# Swaps in a minibinder against a Lachnospiraceae response regulator

The target is a response regulator from Lachnospiraceae, possibly a single domain of it.

Target sequence: MYKIMIIDDNHISVDGICHNIDWSDLNAEVACKAYDGQQALDYLQNNMVDLIISDIEMPQLDGLSLAQNALKINSSIKIILISAFDKFEYAKQAIRLGAFDYIEKPLDYSYLKKIIRNALSMLNKEQRNLEILKQSRPIMIDNLL

Starting binder: SDEELEDEIRFIEELIPMLRKAIKAAENGEPVEGLDAYQLKKKKKLLPHAIAELAKLKAEKARRNQ

Here is the predicted structure of the unmutated complex.
């Protein structure tokens, strides 16, 4: 069962994602709801997470910085970033850090579920390939491009 | 720093042809894995920004070399 972390400083946004996605259909569960980047990083030090869904614009530790730190802890984590505004700088940085996807608000939860399914499918494929080959490089960032 | 500028230029120089290729494939009616209508719209919005950013970075590089 996949472990999902949802981070946004807005509690309504976190609850919206949590309640509008059928997690059992994804063979997943929301393991952590975090309302700031440091809370999320503290959780990641001691707990395994497969996918992070994070807003970018948060006080103190933004979602881009959070994603970078999370990937240092576990480079296999899939990252989906969410932003209220279409900023090239955010999209560029999301692509550069290897985020699985970058999604603009307002959220379409049906589409978000599709993206989550694709991220988890890619994670499963990567884990299987890593077990077989040991030294395989990630092949593609196609979903960002 | 000059190294950071060069790295940024290289990144954008690699990004632009990837965007053009995906957009062209979609315009030709070719199915591309992971390229639905939403992703295509995103790539079409990114492309002109990436082109403008590269021009800006190259102009800055030229200023530093003078």
């Amino acid at each position: 069962m996949y472990k999902i972390m949802i981070i946004d400083d807005n509690h309504i946004s976190v609850d919206g994602i949590c309640h509008n996605i059928d997690w059992s259909d994804l063979n997943a569960e929301v393991a952590c709801k975090a309302y700031d980047g440091q809370q999320a990083l503290d959780y990641l030090q001691n707990n395994m997470v497969d996918l992070i869904i994070s807003d970018i614009e948060m006080p103190q530790l933004d979602g881009l910085s959070l994603a970078q730190n999370a990937l240092k802890i576990n480079s296999s984590i899939k990252i989906i970033l969410i932003s209220a505004f279409d900023k090239f700088e955010y999209a560029k940085q999301a692509i550069r850090l290897g985020a699985f996807d970058y999604i603009e608000k307002p959220l379409d939860y049906s589409y978000l579920k599709k993206i989550i399914r694709n991220a988890l499918s890619m994670l499963n494929k990567e884990q299987r390939n890593l077990e077989i080959l040991k030294q395989s490089r990630p092949i593609m960032i196609d979903n960002l491009l | 720093s000059d190294e950071e500028l060069e790295d940024e230029i290289r990144f954008i120089e690699e990004l632009i042809p990837m965007l053009r290729k995906a957009i062209k494939a979609a315009e030709n009616g070719e199915p591309v894995e992971g390229l639905d209508a939403y992703q295509l719209k995103k790539k079409k919005k990114l492309l002109p920004h990436a082109i403008a950013e590269l021009a800006k970075l190259k102009a800055e590089k030229a200023r530093r070399n003078q």

Every structure and effect described here comes from comparing computer predictions, not from measurement.

## F11Q/I12V

The F11Q/I12V substitution is predicted to reduce affinity for the target greatly. In the baseline, the starting design, both positions lie in the binder's first helix: F11 rests against target K92, I95 and R96, and I12 against K92. The mutant cannot be placed reliably on the target. Polar glutamine and shorter valine probably cover these side chains less well, though their effects cannot be separated.

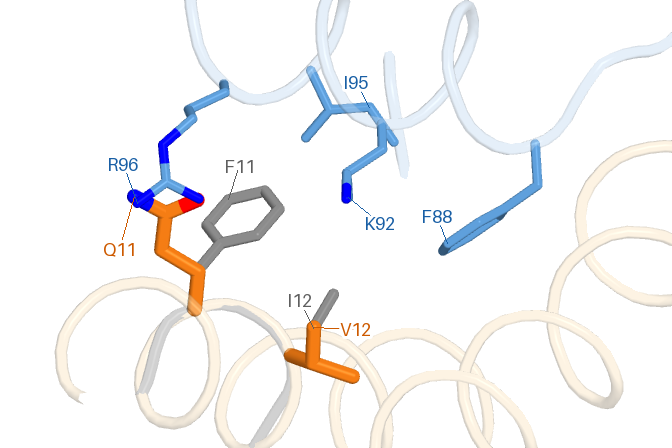
F11Q/I12V laid onto the baseline pose near target F88, K92, I95 and R96, with old side chains gray, new ones orange and target residues blue. Throughout, dashed lines are the polar contacts of just the one model drawn; the description keeps to bonds found in a majority of the models.

## E8D/E53D

Should the binder carry E8D/E53D, its predicted affinity will rise. Each swap shortens an acidic side chain while keeping its charge. In the first helix, D8 retains salt bridges to target K92 and R96 but no longer lies against K92. In the second, D53 preserves the contact with target F88 and the salt bridge to K92. Binder D7 also gains a backbone hydrogen bond to target R96, so the shorter acids may let the helices seat more favorably. Both swaps enter the baseline.

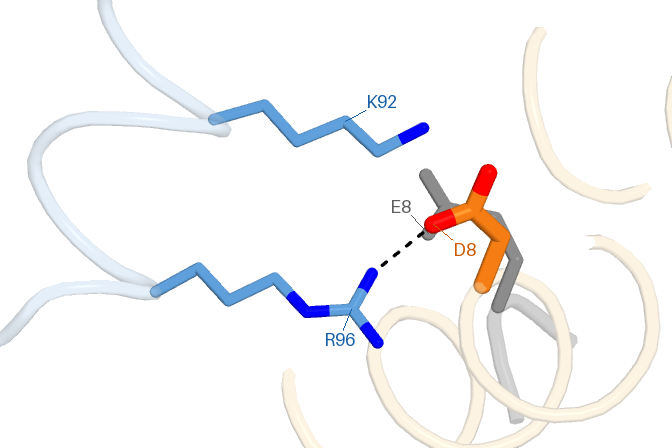
E8D beside target K92 and R96.

## F11Y/A50M

The F11Y/A50M variant is dropped, as it is predicted to bind far worse. Binder F11 normally covers target K92, I95 and R96, while A50, in the second helix, meets target F88. No dependable binding arrangement emerges for the mutant. Either the added hydroxyl or the bulkier methionine could disturb a close fit.

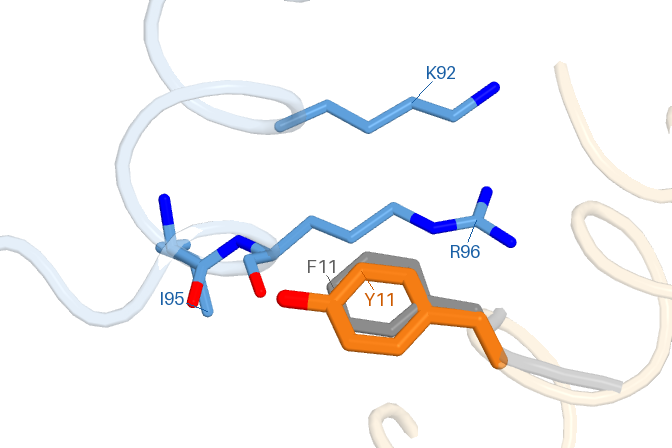
F11Y laid onto the baseline pose near target K92, I95 and R96.

## Y38F/K42Q

Y38F/K42Q gives a worse binder in the prediction. Both positions lie in the second helix. F38 still leans on target Y111, as tyrosine did. Q42 keeps the hydrogen bond to the backbone of target Y102 and now lies against that residue, but a neutral amide cannot replace lysine's salt bridge to target D101. The binder also shifts, and its D36 loses a hydrogen bond to target Y111. The missing charge is a plausible cause, although the missing hydroxyl may contribute. The baseline stands.

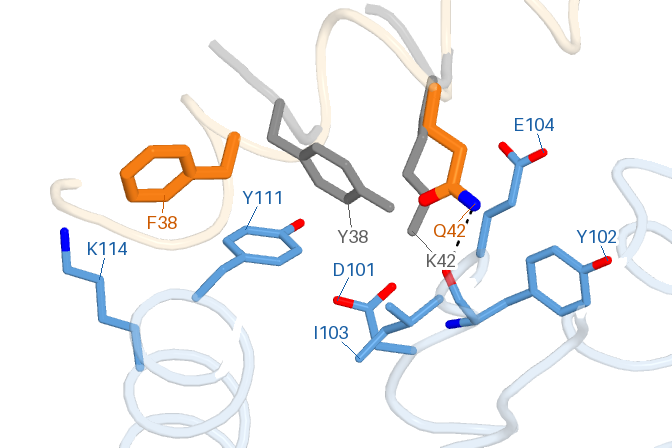
Y38F/K42Q among target D101, Y102, E104 and Y111.

## K45H/L46A

The K45H/L46A substitution sharply lowers modelled affinity and is discarded. In the second helix, K45 lies against target D86 and forms a salt bridge with it; H45 offers only a hydrogen bond to its backbone. A46 still reaches target F88, but with less nonpolar surface than leucine. Binder L15 gains contact with F88, while D7 loses its bond to target R96. A lost charge pair and thinner packing probably combine here.

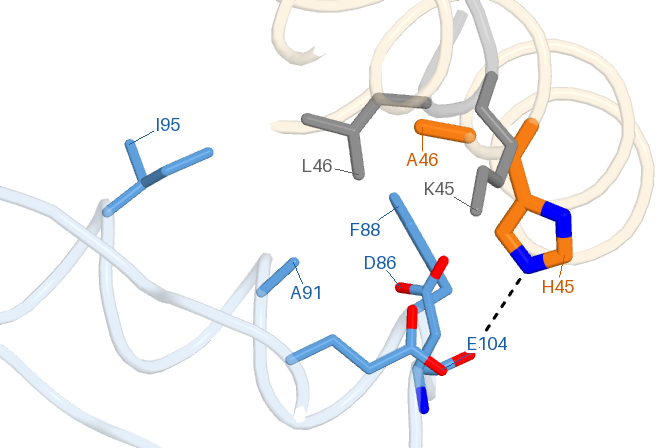
K45H/L46A near target D86, F88, A91 and E104.

## E30I/A50S

If the binder carries E30I/A50S, its affinity is expected to rise. Position 30, in the binder's loop, has no lasting target contact as either residue. A50 lies against target F88, whereas S50 only grazes target K92. Binder D53 also leaves F88, but K45 now meets that ring and K42 settles against target Y102. This repacking may explain the gain, though neither swap can take sole credit. Both join the baseline.

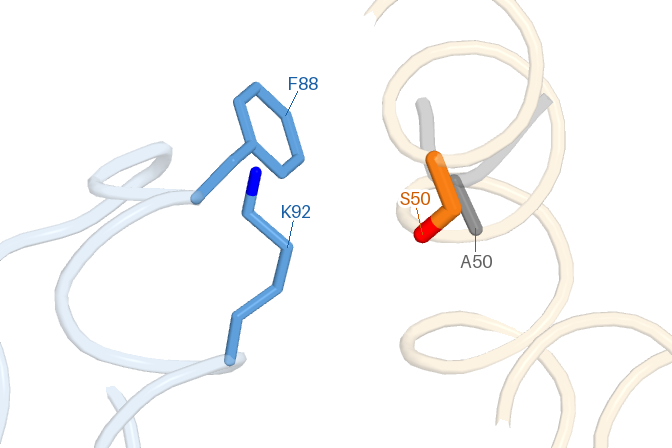
A50S near target F88 and K92.

## P17I/K44R

The P17I/K44R variant is a keeper, predicted to bind better, and becomes the baseline. Neither position 17 in the first helix nor position 44 in the second touches the target consistently, before or after, so contacts do not explain the gain. Proline lacks the backbone NH needed for helical hydrogen bonding, and replacing it may steady the helix.

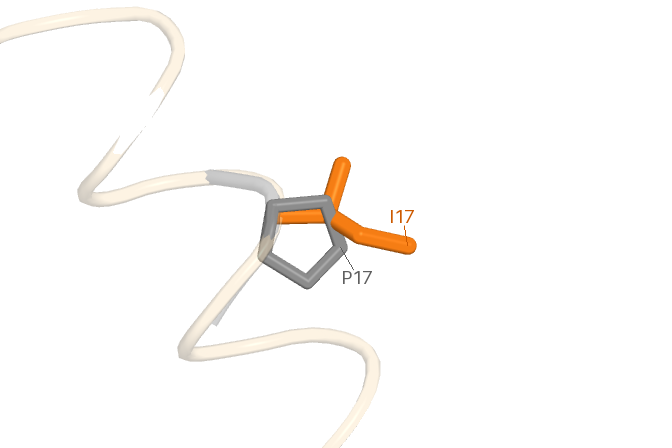
P17I, with no target residue close enough to be drawn.

## Y38I/K58R

Y38I/K58R yields a far worse binder by prediction, and is not kept. In this baseline, binder Y38 rests on target Y111 and hydrogen-bonds to the backbone of target E104. Isoleucine keeps the nonpolar contact but has no hydroxyl for the bond. Position 58, farther along the second helix, engages the target as neither lysine nor arginine, making Y38I the likelier cause.

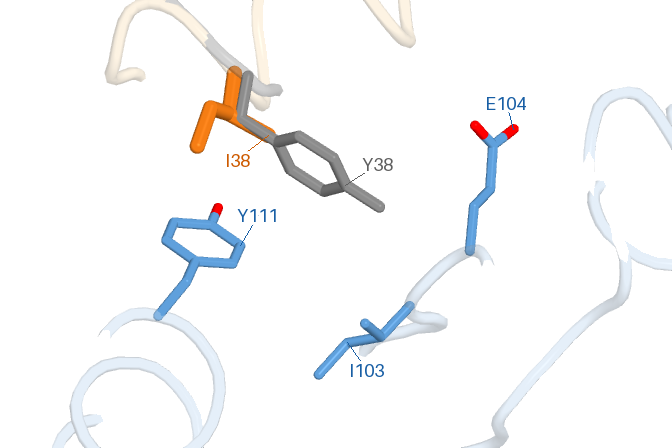
Y38I near target I103, E104 and Y111.

## K24R/G34N

The K24R/G34N substitution is predicted to be roughly neutral for affinity. Position 24 in the first helix stays out of regular contact with the target. In the loop, N34 adds a hydrogen bond to target N118 where glycine made no stable contact. Such a bond may do little more than replace one to water. The baseline is unchanged.

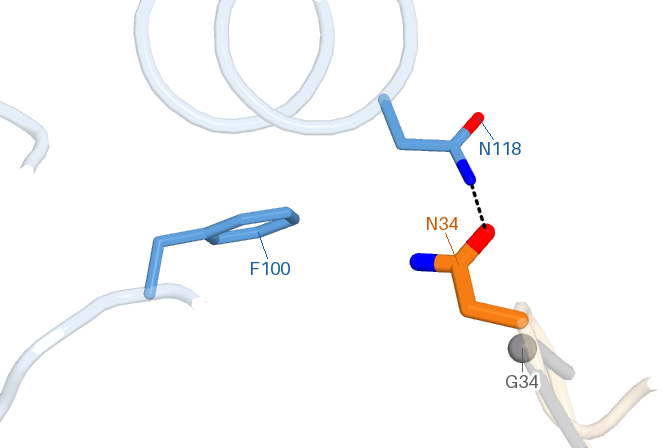
G34N near target F100 and N118.

## I12T/K56R

Should the binder carry I12T/K56R, its computed affinity will hold about steady. Binder I12 now only brushes target K92, and threonine turns this into a hydrogen bond. Position 56 in the second helix makes no persistent contact either way. Elsewhere, binder D8 gains a salt bridge to target K92 and D53 meets target F88. However, binder L15 leaves K92, and K45 loses both F88 and its salt bridge to target D86. These changes appear to cancel, and neither swap is kept.

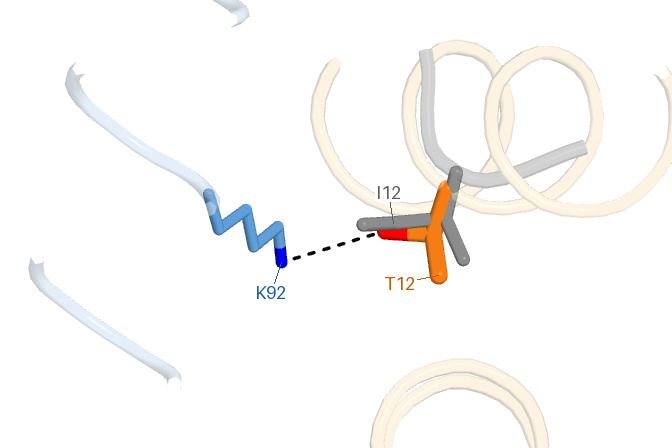
I12T beside target K92.

## G34N/Y38I

The G34N/Y38I variant is set aside, with weaker predicted binding. Binder N34 adds a hydrogen bond and close contact with target N118, while I38 stays on target Y111 but gives up the bond to the E104 backbone. Because G34N was tolerated alongside K24R, the loss of tyrosine is the probable cause.

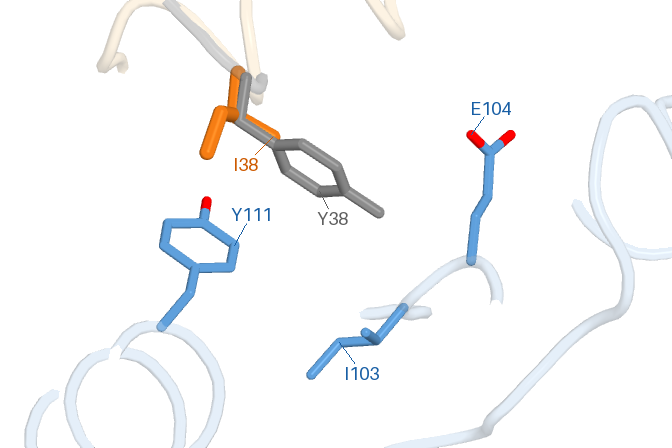
Y38I beside target I103, E104 and Y111.

## E14Q/Y38I

E14Q/Y38I makes a much poorer binder in the model. Binder E14, in the first helix, has no regular target partner, whereas Y38 links target E104 and Y111. The mutant finds no trustworthy position on the target, so its contacts cannot be read. The result again suggests a need for tyrosine, although the charge removed at position 14 may also matter. The baseline remains.

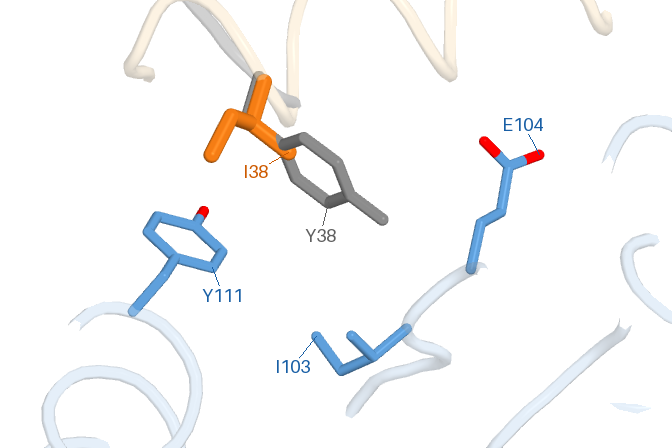
Y38I laid onto the baseline pose near target I103, E104 and Y111.

## D8E/D53E

The D8E/D53E substitution, which restores the original glutamates, reduces predicted affinity. E8 adds a salt bridge to target K92 alongside that to R96. E53 keeps its bridge to K92, regains target F88 and avoids aspartate's closeness to the like-charged target E89. Binder I12 also returns to K92. Yet binder D7 loses its bond to target R96, L15 leaves K92, and K42 no longer lies against target Y102. The longer acids apparently gain locally at the expense of the wider fit, and the aspartates stay.

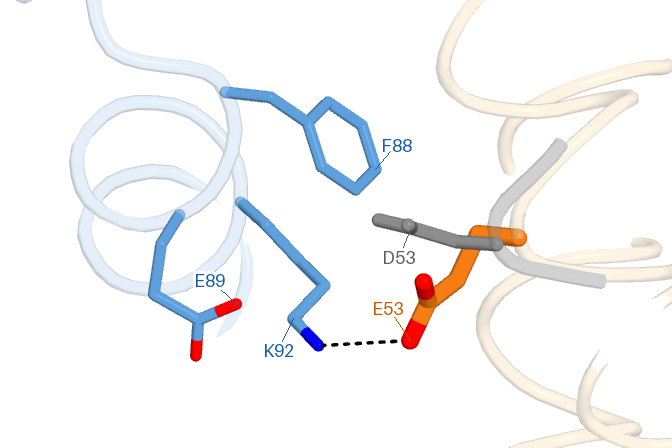
D53E near target F88, E89 and K92.

## F11Y/Y38Q

If the binder carries F11Y/Y38Q, its expected affinity will fall steeply. The swaps alter the binder ring covering target K92, I95 and R96 and remove the one spanning target E104 and Y111. The mutant has no credible docked arrangement and is not kept. Glutamine can hydrogen-bond but lacks tyrosine's reach and flat surface; F11Y, present in an earlier large loss, is also suspect.

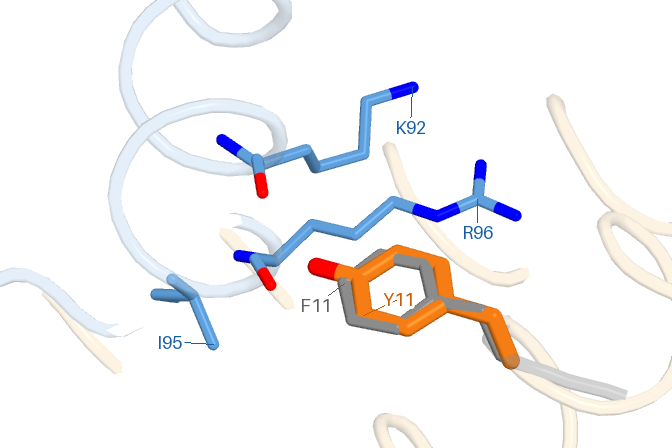
F11Y laid onto the baseline pose near target K92, I95 and R96.

## K42L/K45E

The K42L/K45E variant is rejected, with far weaker predicted binding. In the baseline, binder K42 pairs with target D101 and both touches and hydrogen-bonds to Y102. Binder K45 pairs with target D86 and E104 and lies against F88. The mutant's placement is too uncertain to interpret. Removing one positive charge and reversing the other probably turns attraction to this acidic patch into repulsion.

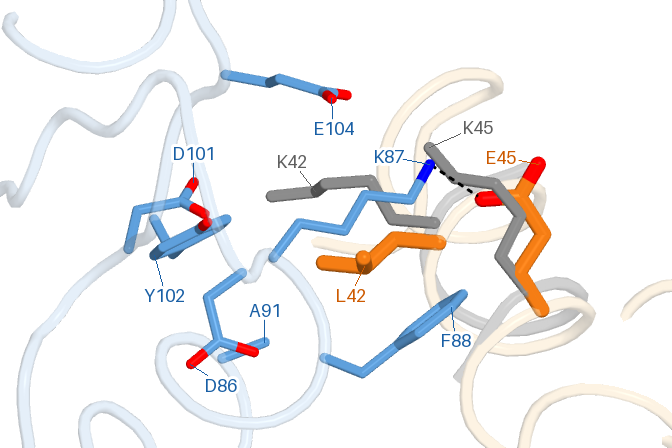
K42L/K45E laid onto the baseline pose near target D86, F88, D101, Y102 and E104.

## E33D/D53E

E33D/D53E gives a weaker binder in the prediction and is not adopted. In the loop, D33 loses glutamate's faint contact with target K125. E53 again keeps the salt bridge to target K92 and regains F88, while binder I12 returns to K92. Binder L15, however, leaves K92, and K45 leaves F88. Both mutants containing D53E fare worse, which suggests that aspartate suits this position, though the swap is never tested alone.

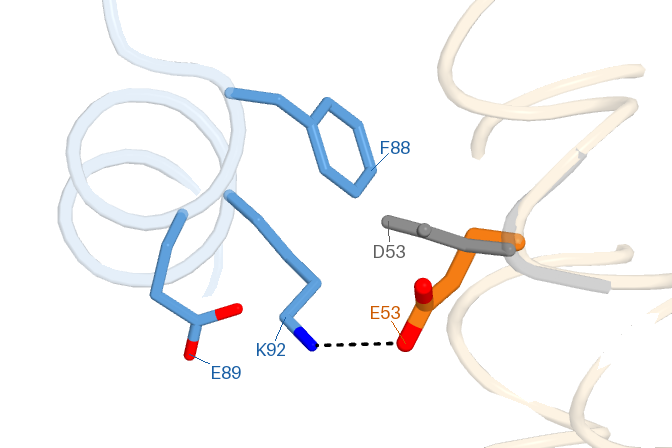
D53E beside target F88, E89 and K92.

## The resulting design

The best design carries E8D/P17I/E30I/K44R/A50S/E53D. It has a confidently modelled interface and is predicted to bind far better than the start.

Final binder: SDEELEDDIRFIEELIIMLRKAIKAAENGIPVEGLDAYQLKKKRKLLPHSIADLAKLKAEKARRNQ

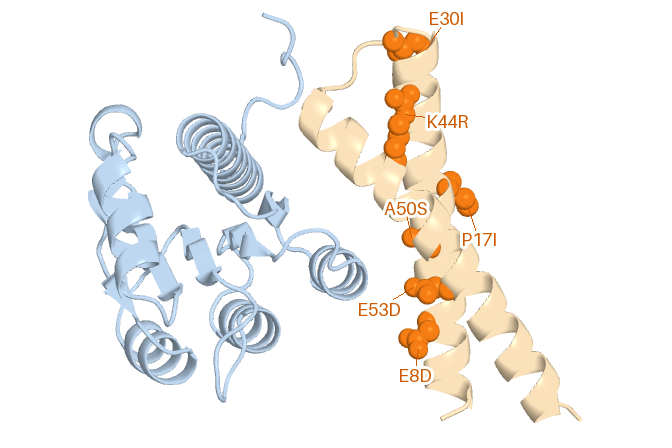
The final complex, with the target pale blue, the binder pale orange and side chains that differ from the start as orange spheres.

## What this target wants

The predictions favor nonpolar cover for the target's helical surface. Binder F11 and L15 lie against target K92 and I95, with F11 also reaching R96. Binder L46 and H49 meet target F88, and L46 also touches A91. Short acids at binder positions 8 and 53 pair with target R96 and K92, respectively.

On the neighboring acidic patch, the predictions favor lysines: binder K42 for target D101, and K45 for D86 and E104. Tyrosine at binder position 38 supplies both a ring for target Y111 and a hydrogen bond to the E104 backbone. Binder D36 and Q39, never varied, add polar links to target Y111, K114 and D101.

Since all swaps come in pairs, individual preferences remain inferences. The predictions argue against replacing binder F11 or Y38, removing the positive charges at 42 and 45, shrinking L46, or lengthening the acids at 8 and 53. Extra hydrogen bonds from binder positions 12 and 34 bring no evident benefit, whereas swaps away from the interface may still help.